# Substitutions in a nanobody directed at a SnoaL-like domain-containing protein

The target was a SnoaL-like domain-containing protein.

Target sequence: MSDSQRLWTNYAACWSADPDERLAALGAVAVEDVAYRDPGTEVGGLTELAAYMAGFAGAFPGHRFRIDEVVEHHDRSLARWTQLGEQDEPALAGVSTALHRDGRLADITGFFLPA

Starting nanobody, numbered sequentially along the chain: QVQLQESGGGLVQPGGSLRLSCAASGFTLEDHAMYWVRQAPEKGLEWVSTIIIVGRYKYYKDSVKGRFTVSRDNAKNTLYLQMNSLKPEDAAQYYCAKQKKGSWDTEVTPGTIDYRGQGTQVTVSS

Predicted complex (target, then binder):
């Protein structure tokens, strides 16, 4: 498993992490001033991103994200992902890109674009 | 102002069918991921279906797969849920929803579901 694969896998786990552990887990994979965008939101910083993740967990109880594929070049990576429902059925799929800084995710942009 | 208005619920017998509608205003429906969610009394919110990319991709909770079909009419800015072979466990208040639109204000609203209407009740009697 590549370093980027581990980074994205640990990042994805933050979306379904226990509320009292989420911010610390996120800080291990993303920089303090991380920028995050998807079609529904723009947020900045670990606190805002963790709050957005908490909202996901409340809106989609029992859902999680699985990282299906990661590629990288230079200081950037791209991850294909699937949102899994409570019975591990696909609920949404997409692709996210990230800029890396200091071995962590710094600018994350997600797209709802299934394979 | 974003608004979603659900309709088409009602009382049906097991095995029956209903078609729910969700009229959207204040945004272009085809530009967003849209969801159907439901809530039965004393239960949490339950995801039912997702539709994205101008209706090209559709996802369903396993228990409704093959029975429910999500669709959209972009000219009418309206989302639909065709529900066939209804079961007692499908009884719930049904909502259409969209993901939170980005906020440039000082507060962040938790969650990936930003807005939903009043809902429409589906009752399945044995």
């Amino acid at each position: 498993m590549s370093d980027s694969q581990r980074l994205w896998t640990n990042y994805a786990a933050c979306w379904s992490a226990d509320p009292d552990e989420r911010l610390a887990a996120l800080g291990a994979v993303a920089v303090e001033d991380v920028a995050y965008r998807d079609p529904g939101t723009e947020v900045g910083g670990l606190t805002e991103l963790a709050a957005y993740m908490a909202g996901f967990a409340g809106a989609f109880p029992g859902h999680r994200f699985r990282i299906d594929e990661v590629v990288e070049h230079h200081d950037r990576s791209l991850a294909r992902w699937t949102q899994l429902g409570e019975q591990d059925e696909p609920a949404l799929a997409g692709v996210s890109t990230a800029l890396h800084r200091d071995g962590r995710l710094a600018d994350i942009t997600g797209f709802f674009l299934p394979a | 102002q974003v608004q979603l208005q659900e309709s088409g619920g009602g009382l049906v017998q097991p095995g029956g069918s209903l078609r729910l509608s969700c009229a959207a205003s204040g945004f272009t429906l085809e530009d967003h991921a849209m969801y159907w969610v439901r809530q039965a009394p004393e239960k949490g919110l339950e995801w039912v279906s997702t539709i994205i990319i101008v209706g090209r991709y559709k996802y369903y909770k396993d228990s409704v797969k093959g029975r429910f079909t999500v669709s959209r009419d972009n000219a009418k800015n309206t989302l639909y849920l065709q529900m066939n072979s209804l079961k007692p466990e499908d009884a719930a208040q049904y909502y259409c929803a969209k993901q939170k639109k980005g906020s440039w204000d000082t507060e962040v609203t938790p969650g990936t579901i930003d807005y939903r209407g009043q809902g429409t009740q589906v009752t399945v009697s044995s």

All structures and effects on binding were computed from a model of the interface, and none was measured.

## 1. Trp104→Lys

The starting design served as the first reference. Its CDR3 residue Trp104, which lay against target Glu42, was replaced by lysine. The predicted effect on binding was a large reduction. The variant could not be placed reliably on the target, suggesting that a positive charge near the glutamate was no substitute for the broad indole surface.

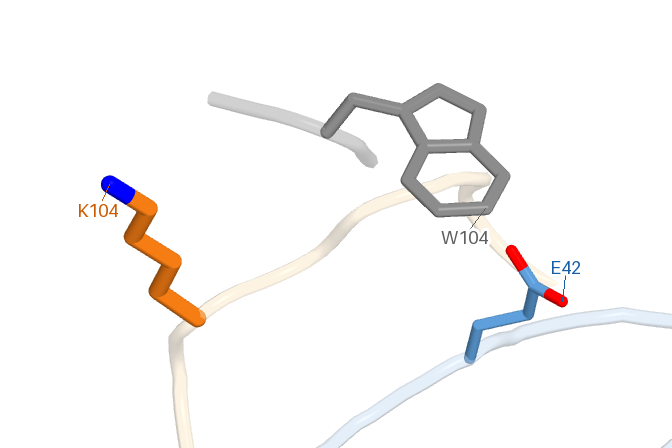
Trp104→Lys overlaid on the reference pose near target Glu42, with the old side chain in gray, the new one in orange and the target residue in blue. Each close-up shows one of several predicted models, with close polar atoms joined by dashes; the text goes by what most predictions agree on, which may be fewer bonds.

## 2. Asp114→Leu

Binder Asp114, a CDR3 residue without a consistent target contact, became leucine. With leucine in place, the target was predicted to be engaged far better than by the reference. Leu114 met target Ala59 and Phe60, while binder Trp104 gained target Val43 and binder Ile113 gained target Tyr52 and Gly55. A nonpolar side chain probably suited this hydrophobic patch better than a carboxylate and helped seat the loop. The variant became the reference.

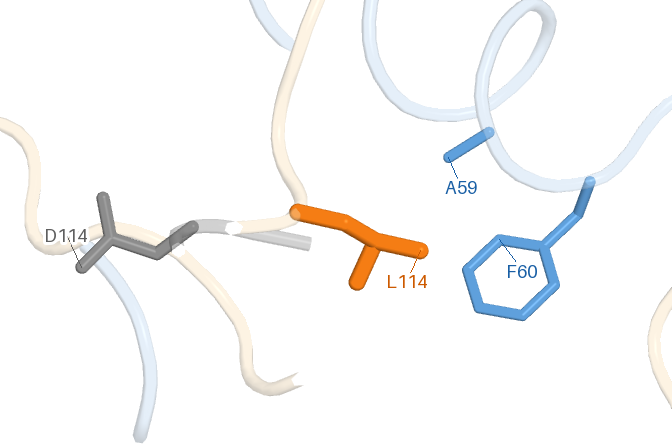
Asp114→Leu beside target Ala59 and Phe60.

## 3. Ile113→Pro

Proline replaced the neighbouring Ile113, which rested on Tyr52, Gly55 and Phe56 of a target helix. Modelled binding after the substitution was weaker. Pro113 made no lasting contact, and binder Trp104 lost target Val43, although binder Ile52 gained target Phe112. Proline probably lacked the reach to cover the helix and may also have constrained the loop.

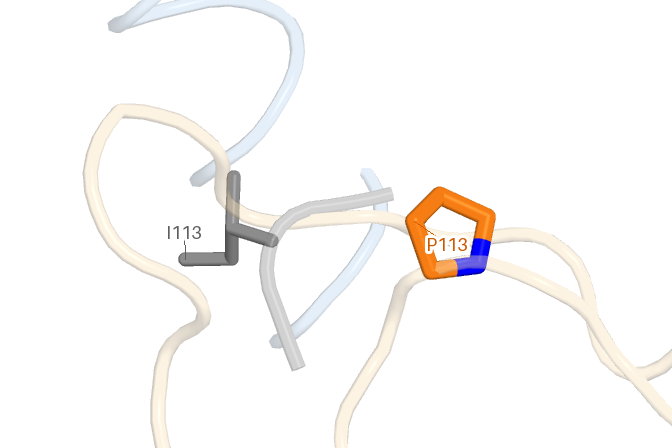
Ile113→Pro with the earlier binder overlaid on the new pose and no target residue close enough to be drawn.

## 4. Tyr35→Met

In CDR1, Tyr35 touched target Phe60 and was exchanged for methionine. Binding under this substitution was predicted to be severely impaired. No dependable arrangement of the complex emerged. A flexible thioether may have been a poor replacement for a rigid aromatic ring against the target phenylalanine.

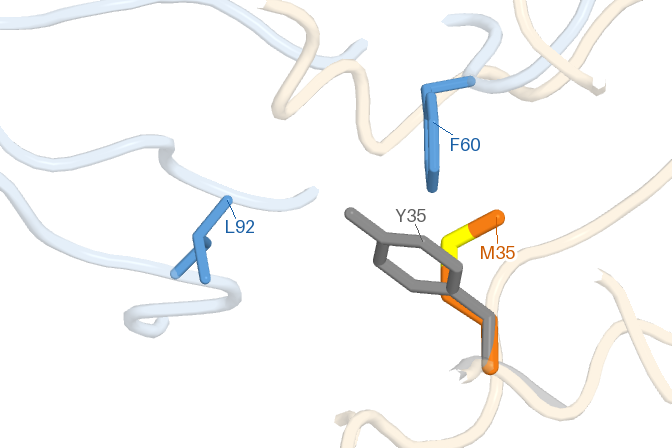
Tyr35→Met overlaid on the reference pose, with target Phe60 and Leu92.

## 5. Leu114→His

This step placed histidine at binder position 114, where leucine contacted target Ala59 and Phe60. In silico, the substitution was expected to lower affinity sharply. His114 held no steady contact. Binder Ile113 left target Tyr52, Gly55 and Phe56 for Phe60, and binder Thr112 met Phe56 instead. The polar imidazole apparently failed to anchor on the hydrophobic patch, allowing CDR3 to shift.

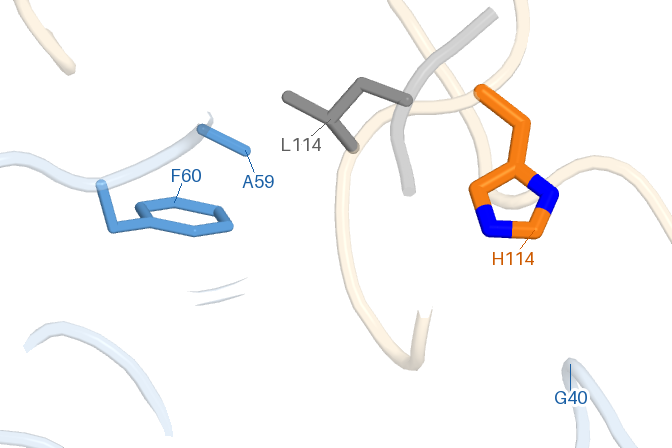
Leu114→His with target Gly40, Ala59 and Phe60.

## 6. Ala33→Phe

Ala33 of CDR1, in contact with target Phe112, was enlarged to phenylalanine. The prediction flagged the variant as probably looser than the reference. Phe33 kept the existing contact and also reached target Pro39, but a backbone hydrogen bond from binder Gly102 to target Thr41 disappeared. The added bulk may have displaced CDR3 at a cost greater than the gain.

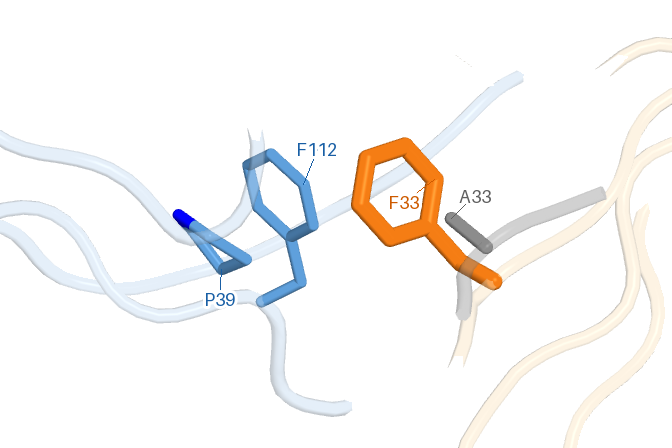
Ala33→Phe beside target Pro39 and Phe112.

## 7. Tyr59→Arg

Arginine was introduced at Tyr59, a CDR2 residue that lay along target Pro90, Ala91 and Leu92. Judged against the reference, the computed effect was a large reduction in binding. The position of the nanobody became uncertain. This nonpolar stretch, where a target loop enters a strand, probably accommodated tyrosine better than a flexible, charged side chain.

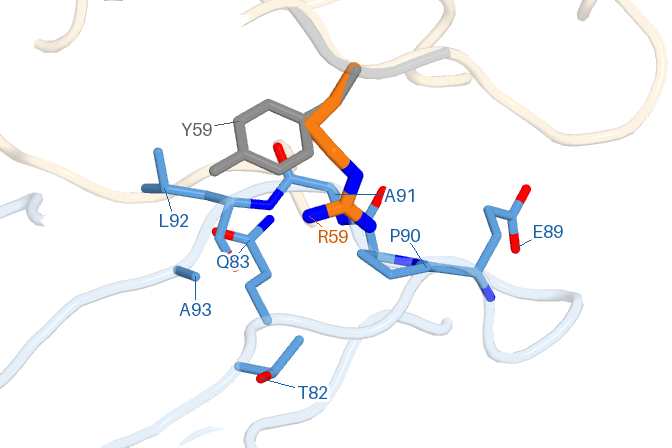
Tyr59→Arg overlaid on the reference pose, with target residues including Glu89, Pro90, Ala91 and Leu92.

## 8. Tyr57→Ile

Tyr57, also in CDR2, touched target Pro114 and was changed to isoleucine. The modelled variant engaged the target far worse than the reference did. Ile57 still reached the proline, but binder Ile52 lost target Leu92 and Pro114. The tyrosine may therefore have supported the packing of its neighbours in a way that a shorter, branched residue could not.

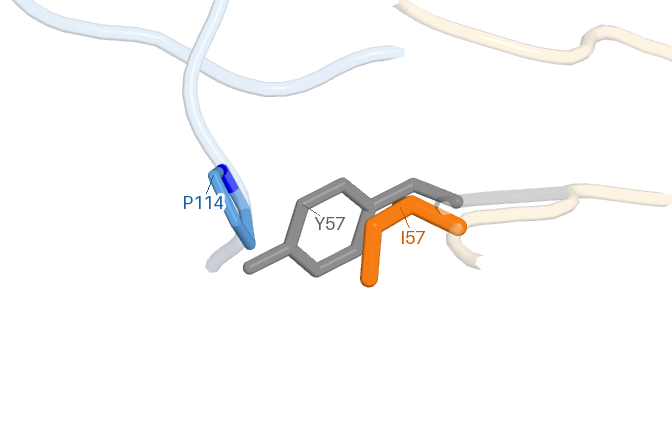
Tyr57→Ile beside target Pro114.

## 9. Tyr59→Phe

Phenylalanine removed only the hydroxyl of binder Tyr59, the residue covering target Pro90, Ala91 and Leu92. Predicted binding afterwards was much weaker. No well-defined complex was obtained, so the ring alone appeared insufficient. The hydroxyl had shown no hydrogen bond to the target, and the contacts did not explain its apparent importance.

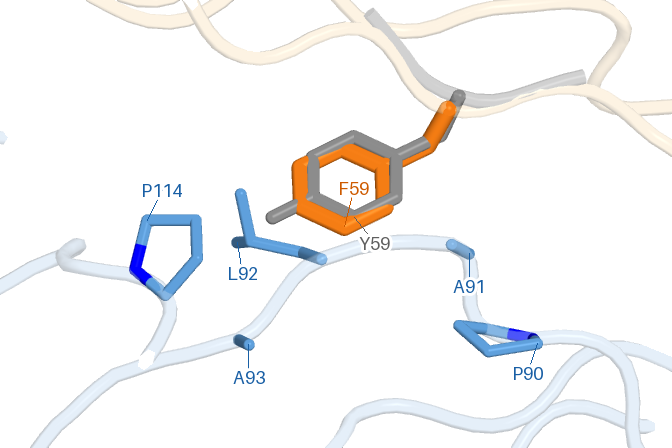
Tyr59→Phe with target Pro90, Ala91, Leu92, Ala93 and Pro114.

## 10. Leu114→Thr

Binder Leu114, set against target Ala59 and Phe60, was shortened to threonine. Binding was computed to be greatly impaired. Thr114 only grazed Ala59 and no longer engaged Phe60. Together with aspartate and histidine, this result suggested that the position needed nonpolar bulk with sufficient reach, and that absence of charge was not enough.

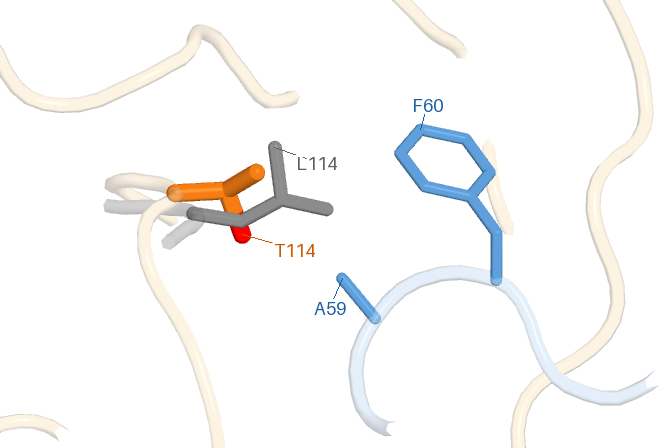
Leu114→Thr with target Ala59 and Phe60.

## 11. Ile113→Phe

Phenylalanine replaced binder Ile113, which contacted target Tyr52, Gly55 and Phe56. In silico, the substitution was expected to raise affinity. Phe113 retained those partners and extended to target Ala59 and Phe60, while binder Trp104 gained target Ala51. The larger ring probably covered more of this aromatic helical face, where glycine and alanine leave room for a close approach. The variant, carrying both Phe113 and Leu114, became the reference.

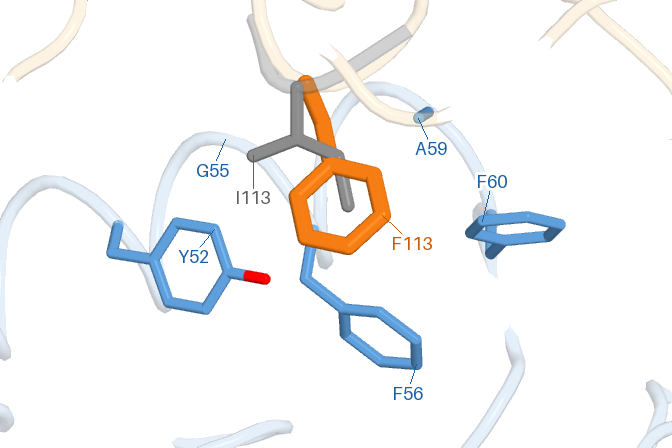
Ile113→Phe with target Tyr52, Gly55, Phe56, Ala59 and Phe60.

## 12. Thr50→Ile

Thr50 of CDR2, hydrogen-bonded to the backbone of target Ala91, became isoleucine. The prediction marked this variant as probably far looser than the reference. Its placement on the target was unresolved. Isoleucine both removed the hydroxyl and added bulk, and this step alone could not separate the two effects.

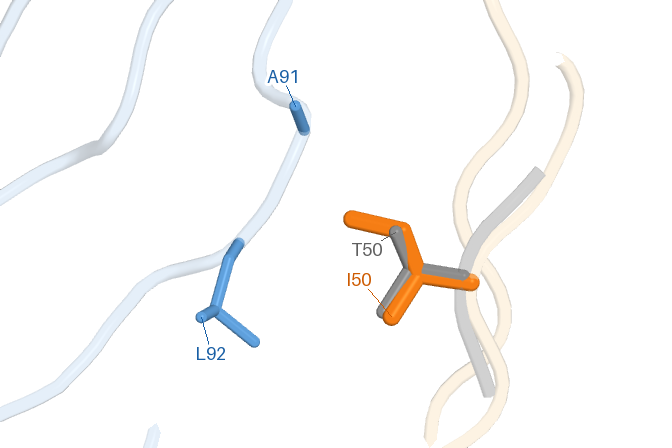
Thr50→Ile overlaid on the reference pose, with target Ala91 and Leu92.

## 13. Gln99→Glu

Glutamate replaced CDR3 residue Gln99, which touched target Gly40 and Tyr52 and formed a hydrogen bond with the latter. The predicted effect relative to the reference was a large reduction in binding. Glu99 contacted target Gly40 and Phe112, but lost the hydrogen bond and sat close to target Asp38. Repulsion between the carboxylates probably compounded the loss of the bond.

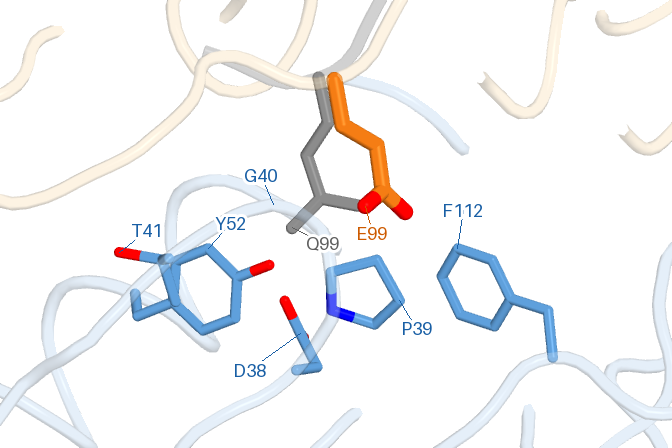
Gln99→Glu with target residues including Asp38, Gly40, Tyr52 and Phe112.

## 14. Tyr59→Gln

Binder Tyr59, still spanning target Pro90, Ala91 and Leu92, was exchanged for glutamine. With this substitution, the target was predicted to be engaged far worse than by the reference. Gln59 kept Pro90 and Ala91 but lost Leu92, which binder Tyr57 picked up, and binder Ile53 lost target Leu113. A polar group without the ring seemed unable to hold CDR2 in the same arrangement.

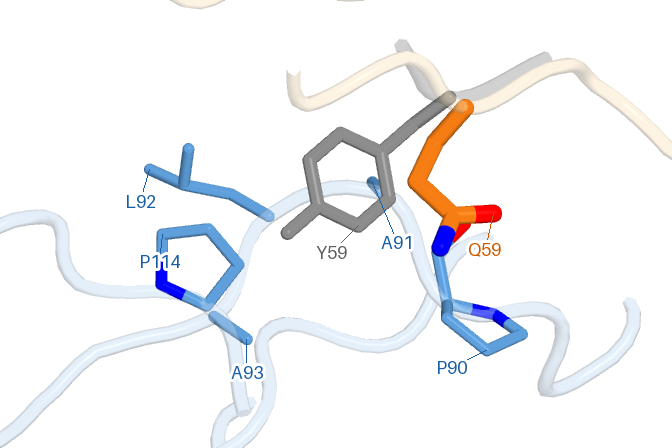
Tyr59→Gln with target Pro90 through Ala93 and Pro114.

## 15. Tyr59→His

Histidine was tried in place of the same tyrosine, opposite target Pro90, Ala91 and Leu92. Computed binding was much weaker. His59 also fell short of Leu92, while binder Ile52 lost target Pro114 and binder Ile53 lost target Leu113. Considered with arginine, phenylalanine and glutamine, the result suggested that the site depended on both the ring and the hydroxyl of tyrosine.

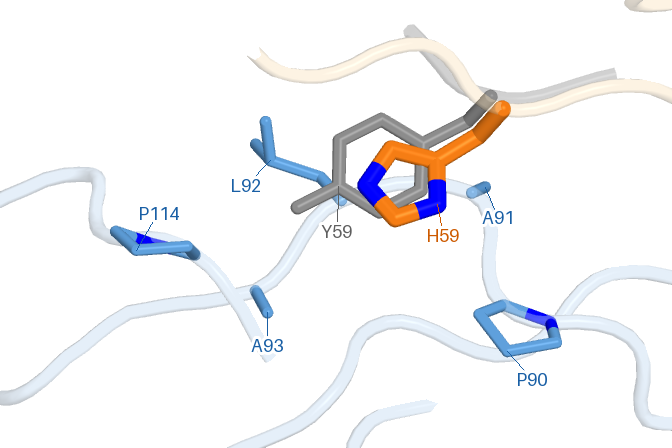
Tyr59→His with target Pro90 through Ala93 and Pro114.

## 16. Thr50→Val

Valine exchanged the hydroxyl of binder Thr50 for a methyl group, at the site of its hydrogen bond to the target Ala91 backbone. Modelled binding was severely impaired, and no reliable bound orientation was found. Because valine is close to threonine in size and shape, the missing hydrogen bond was a likelier explanation than crowding for both substitutions at this position.

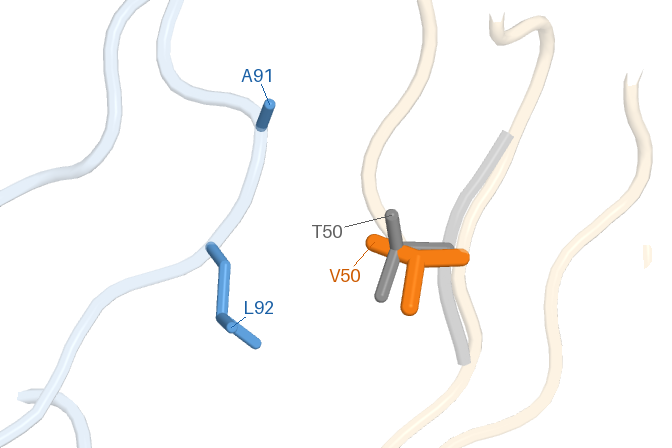
Thr50→Val overlaid on the reference pose, with target Ala91 and Leu92.

## 17. Gly111→Ala

Gly111 of CDR3, which had no persistent target contact, became alanine. In silico, affinity was expected to remain about the same. Ala111 likewise stayed clear of the target, although binder Pro110 gained a contact with target Gly58. The loop apparently tolerated the methyl group without clear benefit, and the reference was retained.

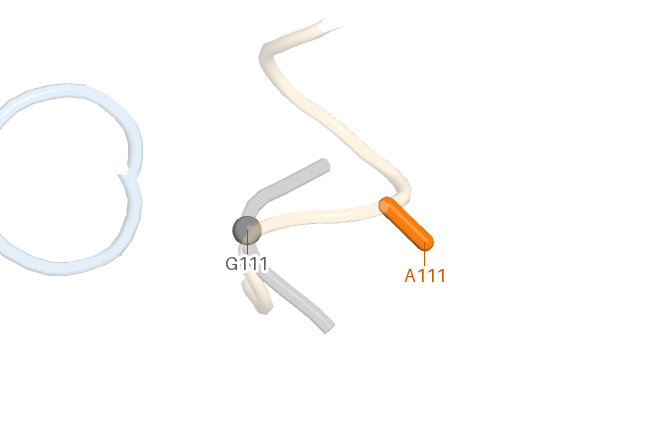
Gly111→Ala with the earlier binder overlaid on the new pose and no target residue close enough to be drawn.

## The final design and the preferences of the target

The best design was that of step 11, Ile113→Phe/Asp114→Leu. It was predicted to bind far better than the starting nanobody, and its interface was modelled with confidence.

Final sequence: QVQLQESGGGLVQPGGSLRLSCAASGFTLEDHAMYWVRQAPEKGLEWVSTIIIVGRYKYYKDSVKGRFTVSRDNAKNTLYLQMNSLKPEDAAQYYCAKQKKGSWDTEVTPGTFLYRGQGTQVTVSS

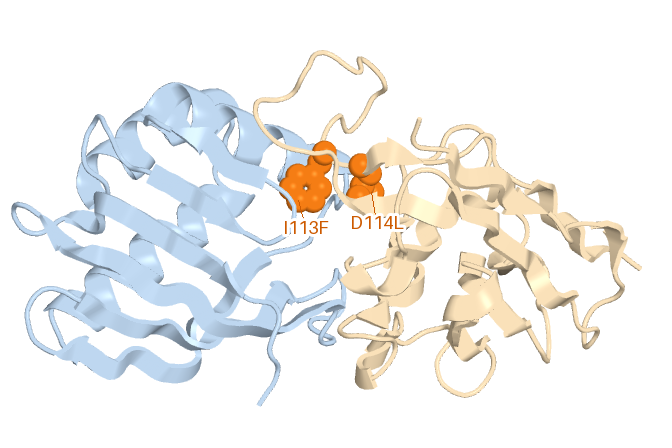
The final complex, with the target in pale blue, the binder in pale orange and the substituted side chains Phe113 and Leu114 as orange spheres.

The predictions favored hydrophobic coverage of the target surface running from Tyr52 to Phe60. On the binder, this meant a large aromatic residue at 113 and leucine at 114, supported by Tyr35 against target Phe60 and Trp104 against target Val43 and Ala51. Framework residues Leu45 and Trp47 also bordered this surface but were not varied.

Around target Pro90 to Leu92 and Phe112 to Pro114, the predictions favored tyrosines at binder positions 57 and 59, alongside the untested Ile52 and Ile53, and a small residue at 33. They also favored keeping polar partners for the target: the hydroxyl of binder Thr50 for the Ala91 backbone, and the neutral amide of binder Gln99 for Tyr52.

The binder substitutions to avoid, on the same computed evidence, were polar or charged residues at 114, proline at 113, a bulky ring at 33, aliphatic residues at 50 and a negative charge at 99 near target Asp38. Every tested replacement of the aromatic residues at 35, 57, 59 and 104 was also strongly disfavored, even one as conservative as Tyr59→Phe.